# A nanobody against a loop and helix of RecR

A proline in a loop of RecR, a bacterial recombination protein, is the landmark of this site: several binder side chains gather around its ring. Nearby, a helix offers a partly hydrophobic face with a lysine at one end. All structures and changes in binding here are computed, and none has been checked by measurement.

Target sequence: MAHLPNFIQKLIAELDKLPGIGPKTAARLAFDLLHRKEDMRAFAESLTEAYSQIHLCPKCFNLSDAGLCNICSNPNRDQQLICVVAHNQDIEAVEKTGKFHGTYHLLNGLLSPLEGVTPDRLKINELEKRIKEDGVKEIILALDQSLEGEATQTYLSKNLKKFPVKVSQLARGIPMGANIEYTDEITLSSALENRREI

Starting nanobody: EVQLVESGGGLVQPGGSLRLSCAASGFTSDDYFDSWVRQAPGKGLEWVSYISDDGRRINYADSVKGRFTISRDNSKNTLYLQMNSLRAEDTASYYCARFDLGEYPTIVWGQGTLVTVSS

Computed backbone of the complex, before any changes:
Amino acid sequence: MAHLPNFIQKLIAELDKLPGIGPKTAARLAFDLLHRKEDMRAFAESLTEAYSQIHLCPKCFNLSDAGLCNICSNPNRDQQLICVVAHNQDIEAVEKTGKFHGTYHLLNGLLSPLEGVTPDRLKINELEKRIKEDGVKEIILALDQSLEGEATQTYLSKNLKKFPVKVSQLARGIPMGANIEYTDEITLSSALENRREI
Amino acid sequence: EVQLVESGGGLVQPGGSLRLSCAASGFTSDDYFDSWVRQAPGKGLEWVSYISDDGRRINYADSVKGRFTISRDNSKNTLYLQMNSLRAEDTASYYCARFDLGEYPTIVWGQGTLVTVSS
């Protein structure tokens, strides 16, 4: 580490912060970029633009350009039907089915004793406010079939009973422990159509 | 002042059974769920099972389904884990954890109890 110029050490350190990237991988990626100067410039410009452009949708907390995301602002979407998901990538997976015509709500995680994630760290209060303000009629819980997903679903089912809203979950067909992001489109479409009220 | 204390760990042969207990004290919230979490030597934490405060919602990790049973006795403020058909890979320190969902949500851990499954 002390044998490398400071700018290389800093680049490796920033890459090392990303999930799934350890110090050896970070170093390999950094040196690859340093040998491809024009690609490195394009990468830097892309990051700078993303930083300046990134916003969160004030309704669903998905990534957006500015203001409401394209789904929340779409008048053809059923504003009284919300699909609750844990992560941004899950929205794209459900959208690819072509079978869902409501809107989304991003919790930005799941309850986890291991990670110390309690309900106050999730966008649950914001969901409750949205249910009241938009007259929401149905919530579909599209959470992982992991312990974290089941615990979050249990908490939300209990917590949402104070609202006049139907709470459903995706039907069986998604493998135990699978992320919605990695579930094929036909399986996910069937899970949506055969969802069960809970 | 809140406290979780595990007990019942020990040495057991493969195929054997063991029952863990977790005594809870000092908690004032009635909104929580309880869990068992284990850590095998040299490995990370694994969330094994959870049970809701009223006992009606229960789930298990795939690695223990059909062999482990979580339960609670609210009159004794005690959480249990019945472990049957134990395997060498079940060797771990077992922790109970309470996810306290009261006014200030927090997670409280016990100190753990060691289970060794060995011939």

Numbering runs sequentially along each chain, without an antibody scheme. Each variant is built from, and compared with, the best design so far, the incumbent.

In the starting model, the binder's W47, F99, I107 and W109 surround that proline, P113, while framework residues V37 and L45 cover the target's L114. Along the helix lie the binder's F33, Y50, R57 and N59, and its D31 and D53 form salt bridges with the target's K158.

## The CDR2 and CDR3 contacts

Y50R/P105S in the binder is predicted to weaken binding greatly. The original Y50, in CDR2, lies against the target's L147, E150 and A151 and hydrogen-bonds to T154 and the E150 backbone. P105, in CDR3, rests on the target's T118. The variant cannot be placed with confidence, and either the lost aromatic ring or the lost proline rigidity could be responsible.

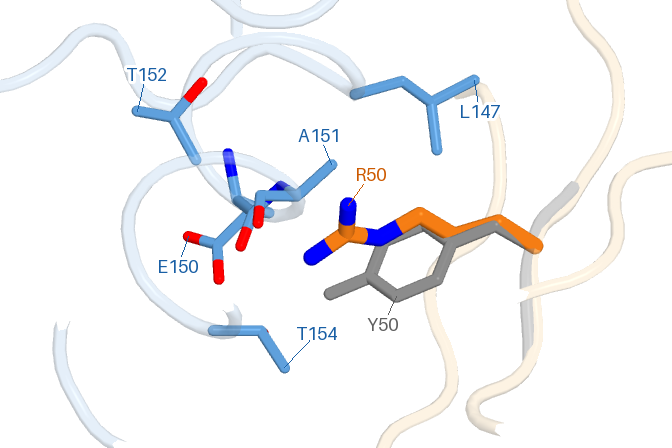
Y50R near target L147, E150, A151 and T154, overlaid on the earlier pose, with the old side chain gray, the new one orange and target residues blue. Here and below, any dashes link polar atoms that lie close in one sampled model; a bond that most other predictions lack is treated as absent in the text.

Predicted binding by the Y50G/L101M variant trails far behind the incumbent's. Glycine removes the side chain at 50, while methionine replaces a CDR3 leucine that touches the target's P119 and Y155. No reliable pose emerges, and the two effects cannot be separated.

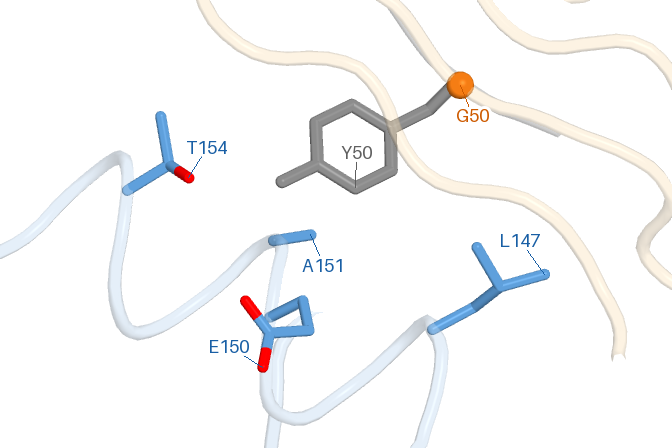
Y50G overlaid on the earlier pose, beside target L147, E150, A151 and T154.

With F99H/I107T, the binder is expected to bind far less readily. F99 contacts the target's L111, S112, P113 and T118, and I107 meets P113, G116 and T118. Making both CDR3 residues more polar may strip too much hydrophobic cover from the loop, though the new arrangement is too uncertain to inspect.

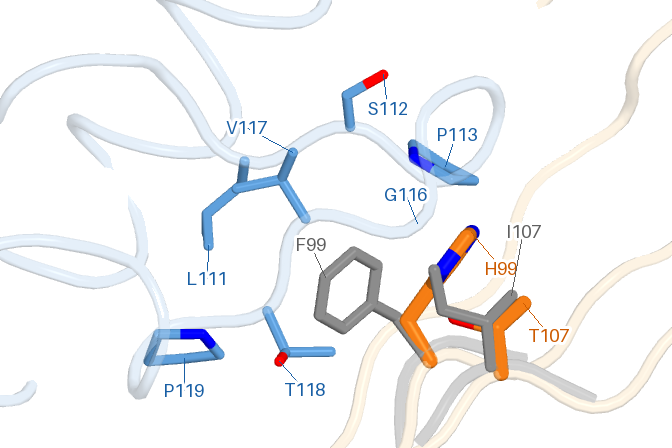
F99H/I107T overlaid on the earlier pose, along the target loop from L111 to P119.

Our model estimates that Y50Q/I107V sharply diminishes binding. Glutamine can hydrogen-bond but lacks tyrosine's broad ring, and valine offers the target loop one carbon less than isoleucine. The complex has no dependable geometry to show which matters.

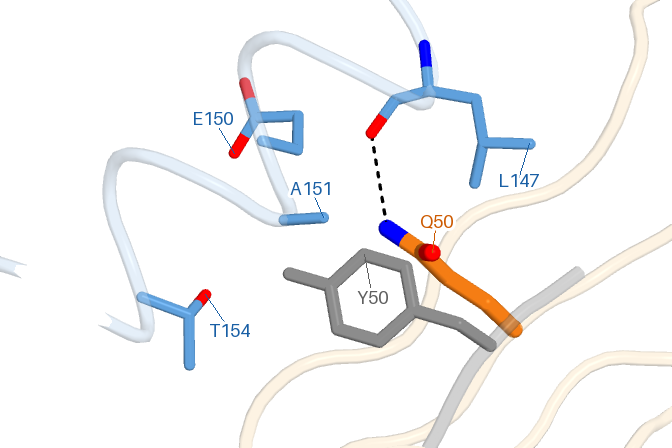
Y50Q with target L147, E150, A151 and T154.

R57Y/T106F is predicted to strengthen binding. In CDR2, Y57 leans on the target's T154 as arginine did, perhaps offering its methyl group a better surface. In CDR3, position 106 only grazes T118 with either side chain, and elsewhere the binder's F33 loses contact with A151. These contacts do not clearly explain the gain, but both mutations enter the incumbent.

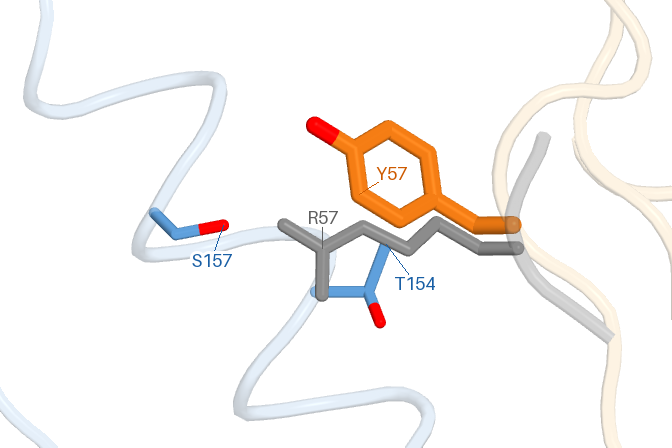
R57Y with target T154 and S157.

## The helix face around A151

Computed binding by the Y50R variant falls far below the incumbent's. Here the tyrosine covers the target's L147, E150 and A151 and hydrogen-bonds to the backbone of the latter two. Arginine alone is enough to leave the pose unresolved. Although E150 offers an opposite charge, this patch apparently prefers a ring to a flexible, charged chain.

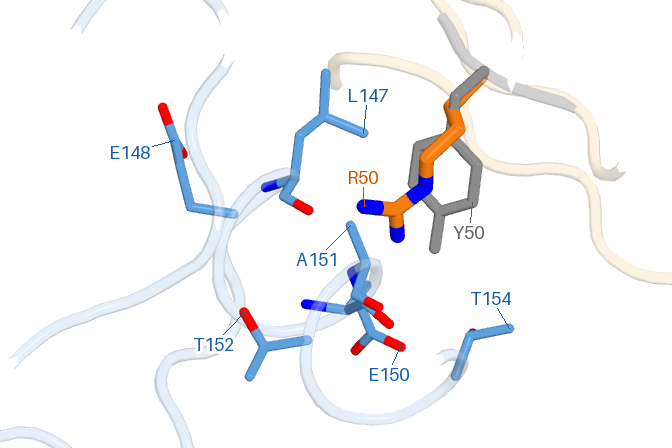
Y50R overlaid on the earlier pose, near target L147, E148, E150 and A151.

Carrying F33D/P105G, the binder is expected to engage the target much less readily. In the incumbent, F33 of CDR1 sits against the target's T154 and Y155, and P105 against T118 and P119. The model finds no convincing complex, plausibly because one mutation puts a charge on a packing surface and the other loosens CDR3.

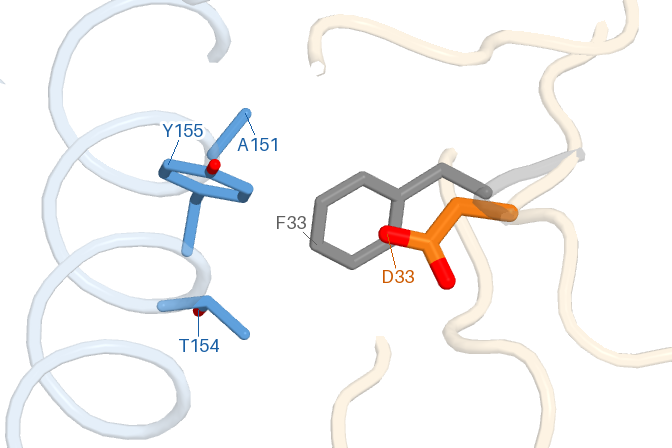
F33D overlaid on the earlier pose, facing target A151, T154 and Y155.

The model estimates that Y50G greatly reduces binding, and it yields no trustworthy pose. With no accompanying mutation, the loss belongs to position 50. The target's A151 has only a methyl side chain, so the binder probably needs bulk to fill the space above it.

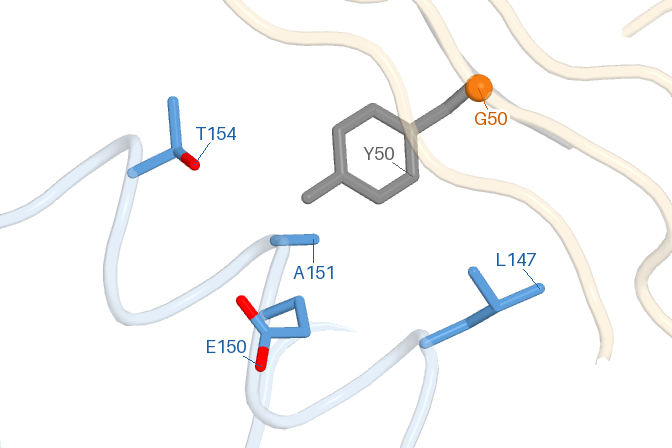
Y50G overlaid on the earlier pose, opposite target L147, E150, A151 and T154.

## The loop from L111 to D120 and the adjoining helix

F106T in the binder is predicted to strengthen binding. Both side chains merely brush the target's T118, so the contacts leave the gain unexplained. This reversion is kept, and the incumbent now differs from the start only by R57Y. The earlier improvement can therefore be credited to Y57.

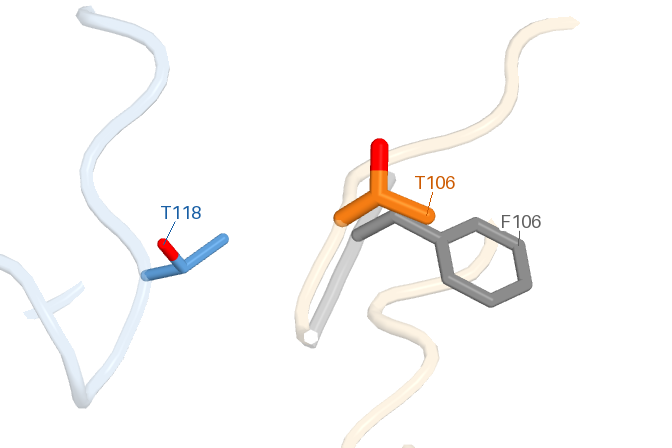
F106T beside target T118.

Modelled binding by the F99Y/P105Y variant lags far behind the incumbent's. F99 had nestled against the target's L111, S112 and P113, and P105 against T118, P119 and D120. An added hydroxyl at 99 or a much larger ring at 105 might crowd the loop, but no credible pose is available to confirm this.

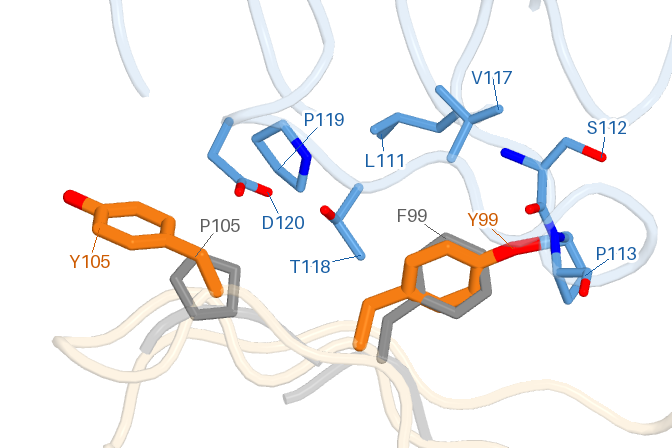
F99Y/P105Y along target L111 to P113 and V117 to D120.

With Y50N/F99Y, the binder is expected to bind much less readily, and its placement becomes uncertain. Asparagine removes the ring that covers the target's L147 and A151, while tyrosine again adds a hydroxyl near L111 to P113. F99Y has now appeared in two poor variants, but never alone.

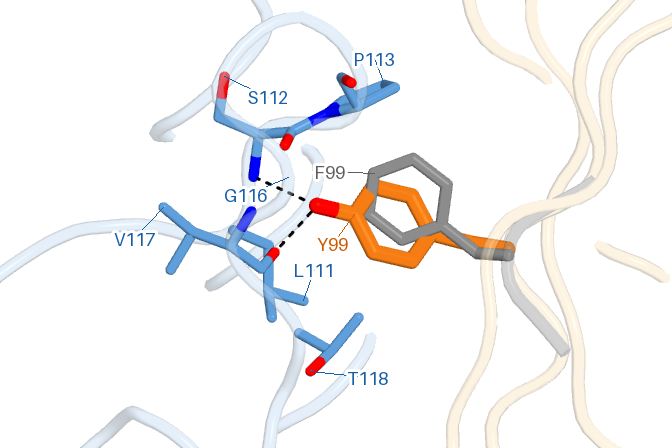
F99Y among target L111, S112, P113 and G116 to T118.

Our model estimates that Y50F/F99H boosts binding. F50 gives up the hydrogen bond to the target's A151 backbone but contacts L147, E150 and A151, suggesting that the ring matters more than the hydroxyl. H99 keeps S112 and P113, trades L111 for T118, and hydrogen-bonds to the V117 backbone. The binder's F33 also regains A151.

Both mutations are carried forward, and neither can take the credit alone. Histidine fared badly in F99H/I107T, so its value may depend on its neighbours, including an intact I107.

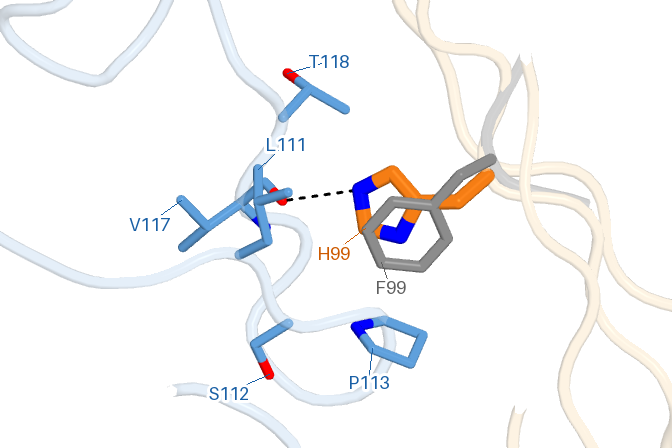
F99H with target L111, S112, P113, V117 and T118.

F50M/H99S is predicted to weaken binding substantially. M50 still reaches the target's L147 and A151 but loses E150. S99 makes only a glancing contact with P113, giving up S112, T118 and the bond to V117. Serine is polar, yet seems too short to do histidine's job, and packing thins on both helix and loop.

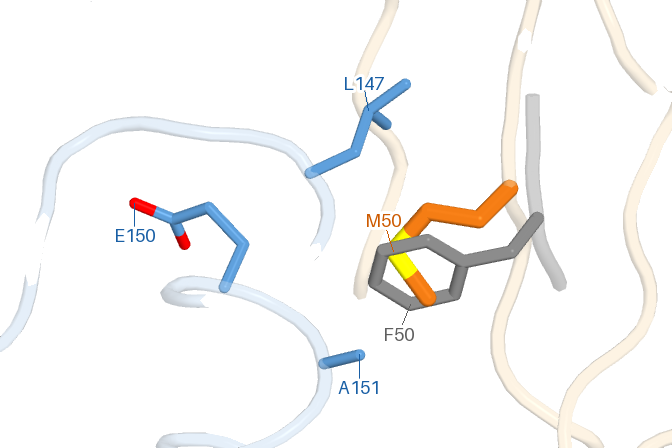
F50M with target L147, E150 and A151.

## The helix from L147 to K158

Predicted binding by the F50L/D53Q variant is far poorer than the incumbent's, with no settled pose. Leucine keeps position 50 hydrophobic but lacks the flat face that covered the target's L147, E150 and A151. Glutamine removes the CDR2 charge paired with the target's K158. Either change could be costly.

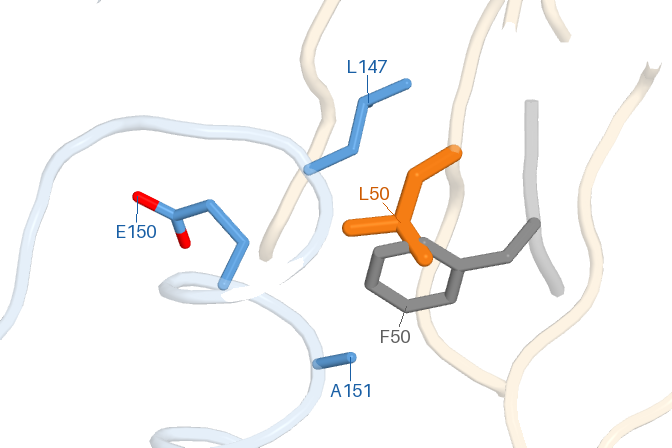
F50L with target L147, E150 and A151.

Given N59K/T106M, the binder is expected to bind less readily. N59, in CDR2, touches the target's L147 and E150. K59 retains only E150 and brings a positive charge close to the target's R172, while M106 skims T118 as threonine did. Repulsion and lost packing at 59 are the likelier causes, though the mutations are not separated.

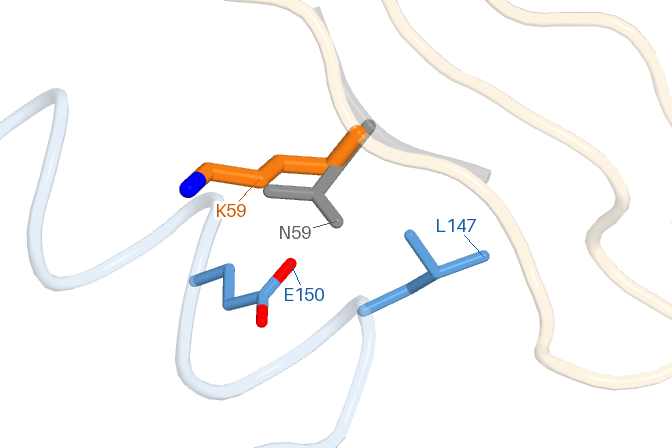
N59K near target L147 and E150.

## Around P113 and T118

The model estimates that H99K/P105M strongly diminishes binding. Lysine replaces the compact ring that fits against the target's S112, P113 and T118 and bonds to V117. Methionine replaces the proline lying along T118 to D120. No firm pose results, perhaps because two flexible chains cannot preserve the fit of CDR3.

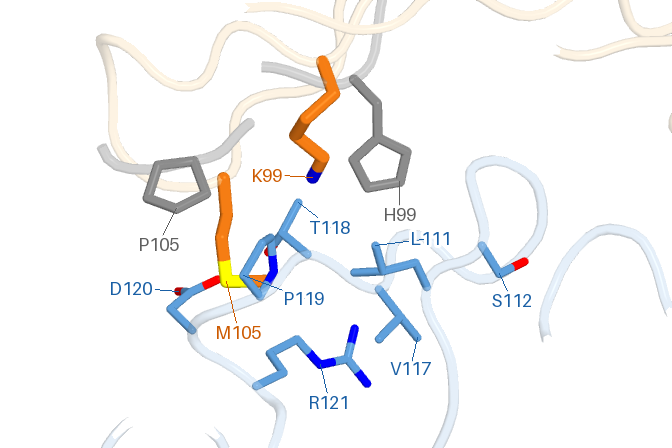
H99K/P105M overlaid on the earlier pose, near target S112 and V117 to R121.

S35R in the binder is predicted to weaken binding severely. This CDR1 serine only just reaches the target's P113, and the arginine variant cannot be positioned reliably. A light contact need not mean spare room: a long, charged side chain probably does not fit among the residues enclosing the proline.

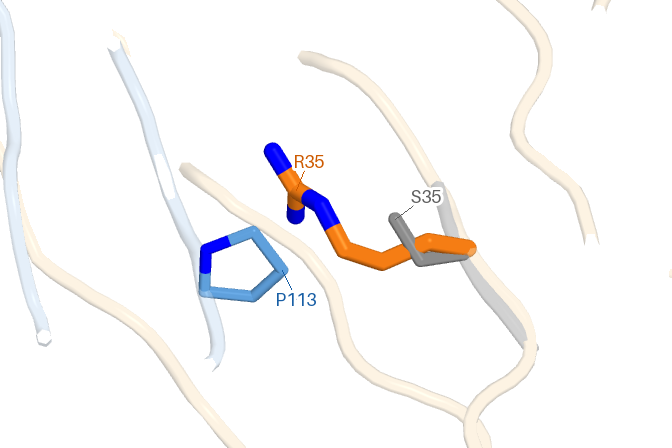
S35R overlaid on the earlier pose, next to target P113.

Computed binding by the F50N/T106G variant falls well short of the incumbent's, and its pose is indeterminate. Asparagine withdraws the ring from the target's L147, E150 and A151. Glycine sacrifices little contact with T118 but may loosen CDR3, so the blame cannot rest on position 50 alone.

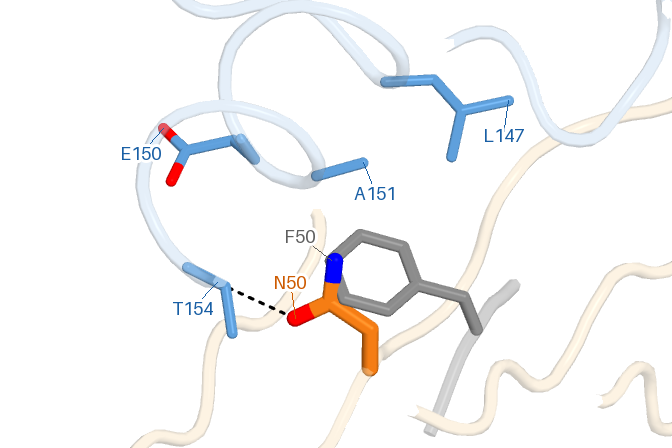
F50N with target L147, E150, A151 and T154.

## What this surface asks of a binder

The best design overall carries Y50F/R57Y/F99H. It is predicted to bind far better than the starting nanobody, with moderate confidence in the modelled interface.

Final sequence: EVQLVESGGGLVQPGGSLRLSCAASGFTSDDYFDSWVRQAPGKGLEWVSFISDDGRYINYADSVKGRFTISRDNSKNTLYLQMNSLRAEDTASYYCARHDLGEYPTIVWGQGTLVTVSS

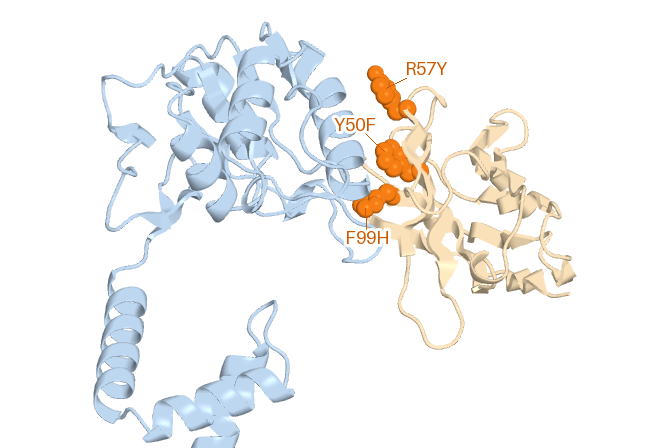
The final complex, with the target pale blue, the binder pale orange and side chains that differ from the start as orange spheres.

On the target helix, the predictions favor an aromatic ring at binder position 50 over L147, E150 and A151, with no need for a hydroxyl, and tyrosine at 57 against T154. The best design also retains F33 on A151, N59 on L147 and E150, and the acidic D53 opposite K158.

On the target loop, they favor a compact ring at 99: histidine, paired with F50, both packs and reaches the V117 backbone. L101, P105 and I107 supply nonpolar contacts, although changes to them were tested only in pairs. The framework's V37, L45, W47 and W109, never varied, cover P113 and L114, with W47 also reaching the helix. Position 106 contributes little contact, and threonine is preferred there to phenylalanine.

The clearest things to avoid are arginine or glycine at 50 and arginine at 35. With less certainty, the predictions also disfavor other nonaromatic residues at 50, serine, lysine or tyrosine at 99, replacing the proline at 105, and a positive charge at 59 near the target's R172.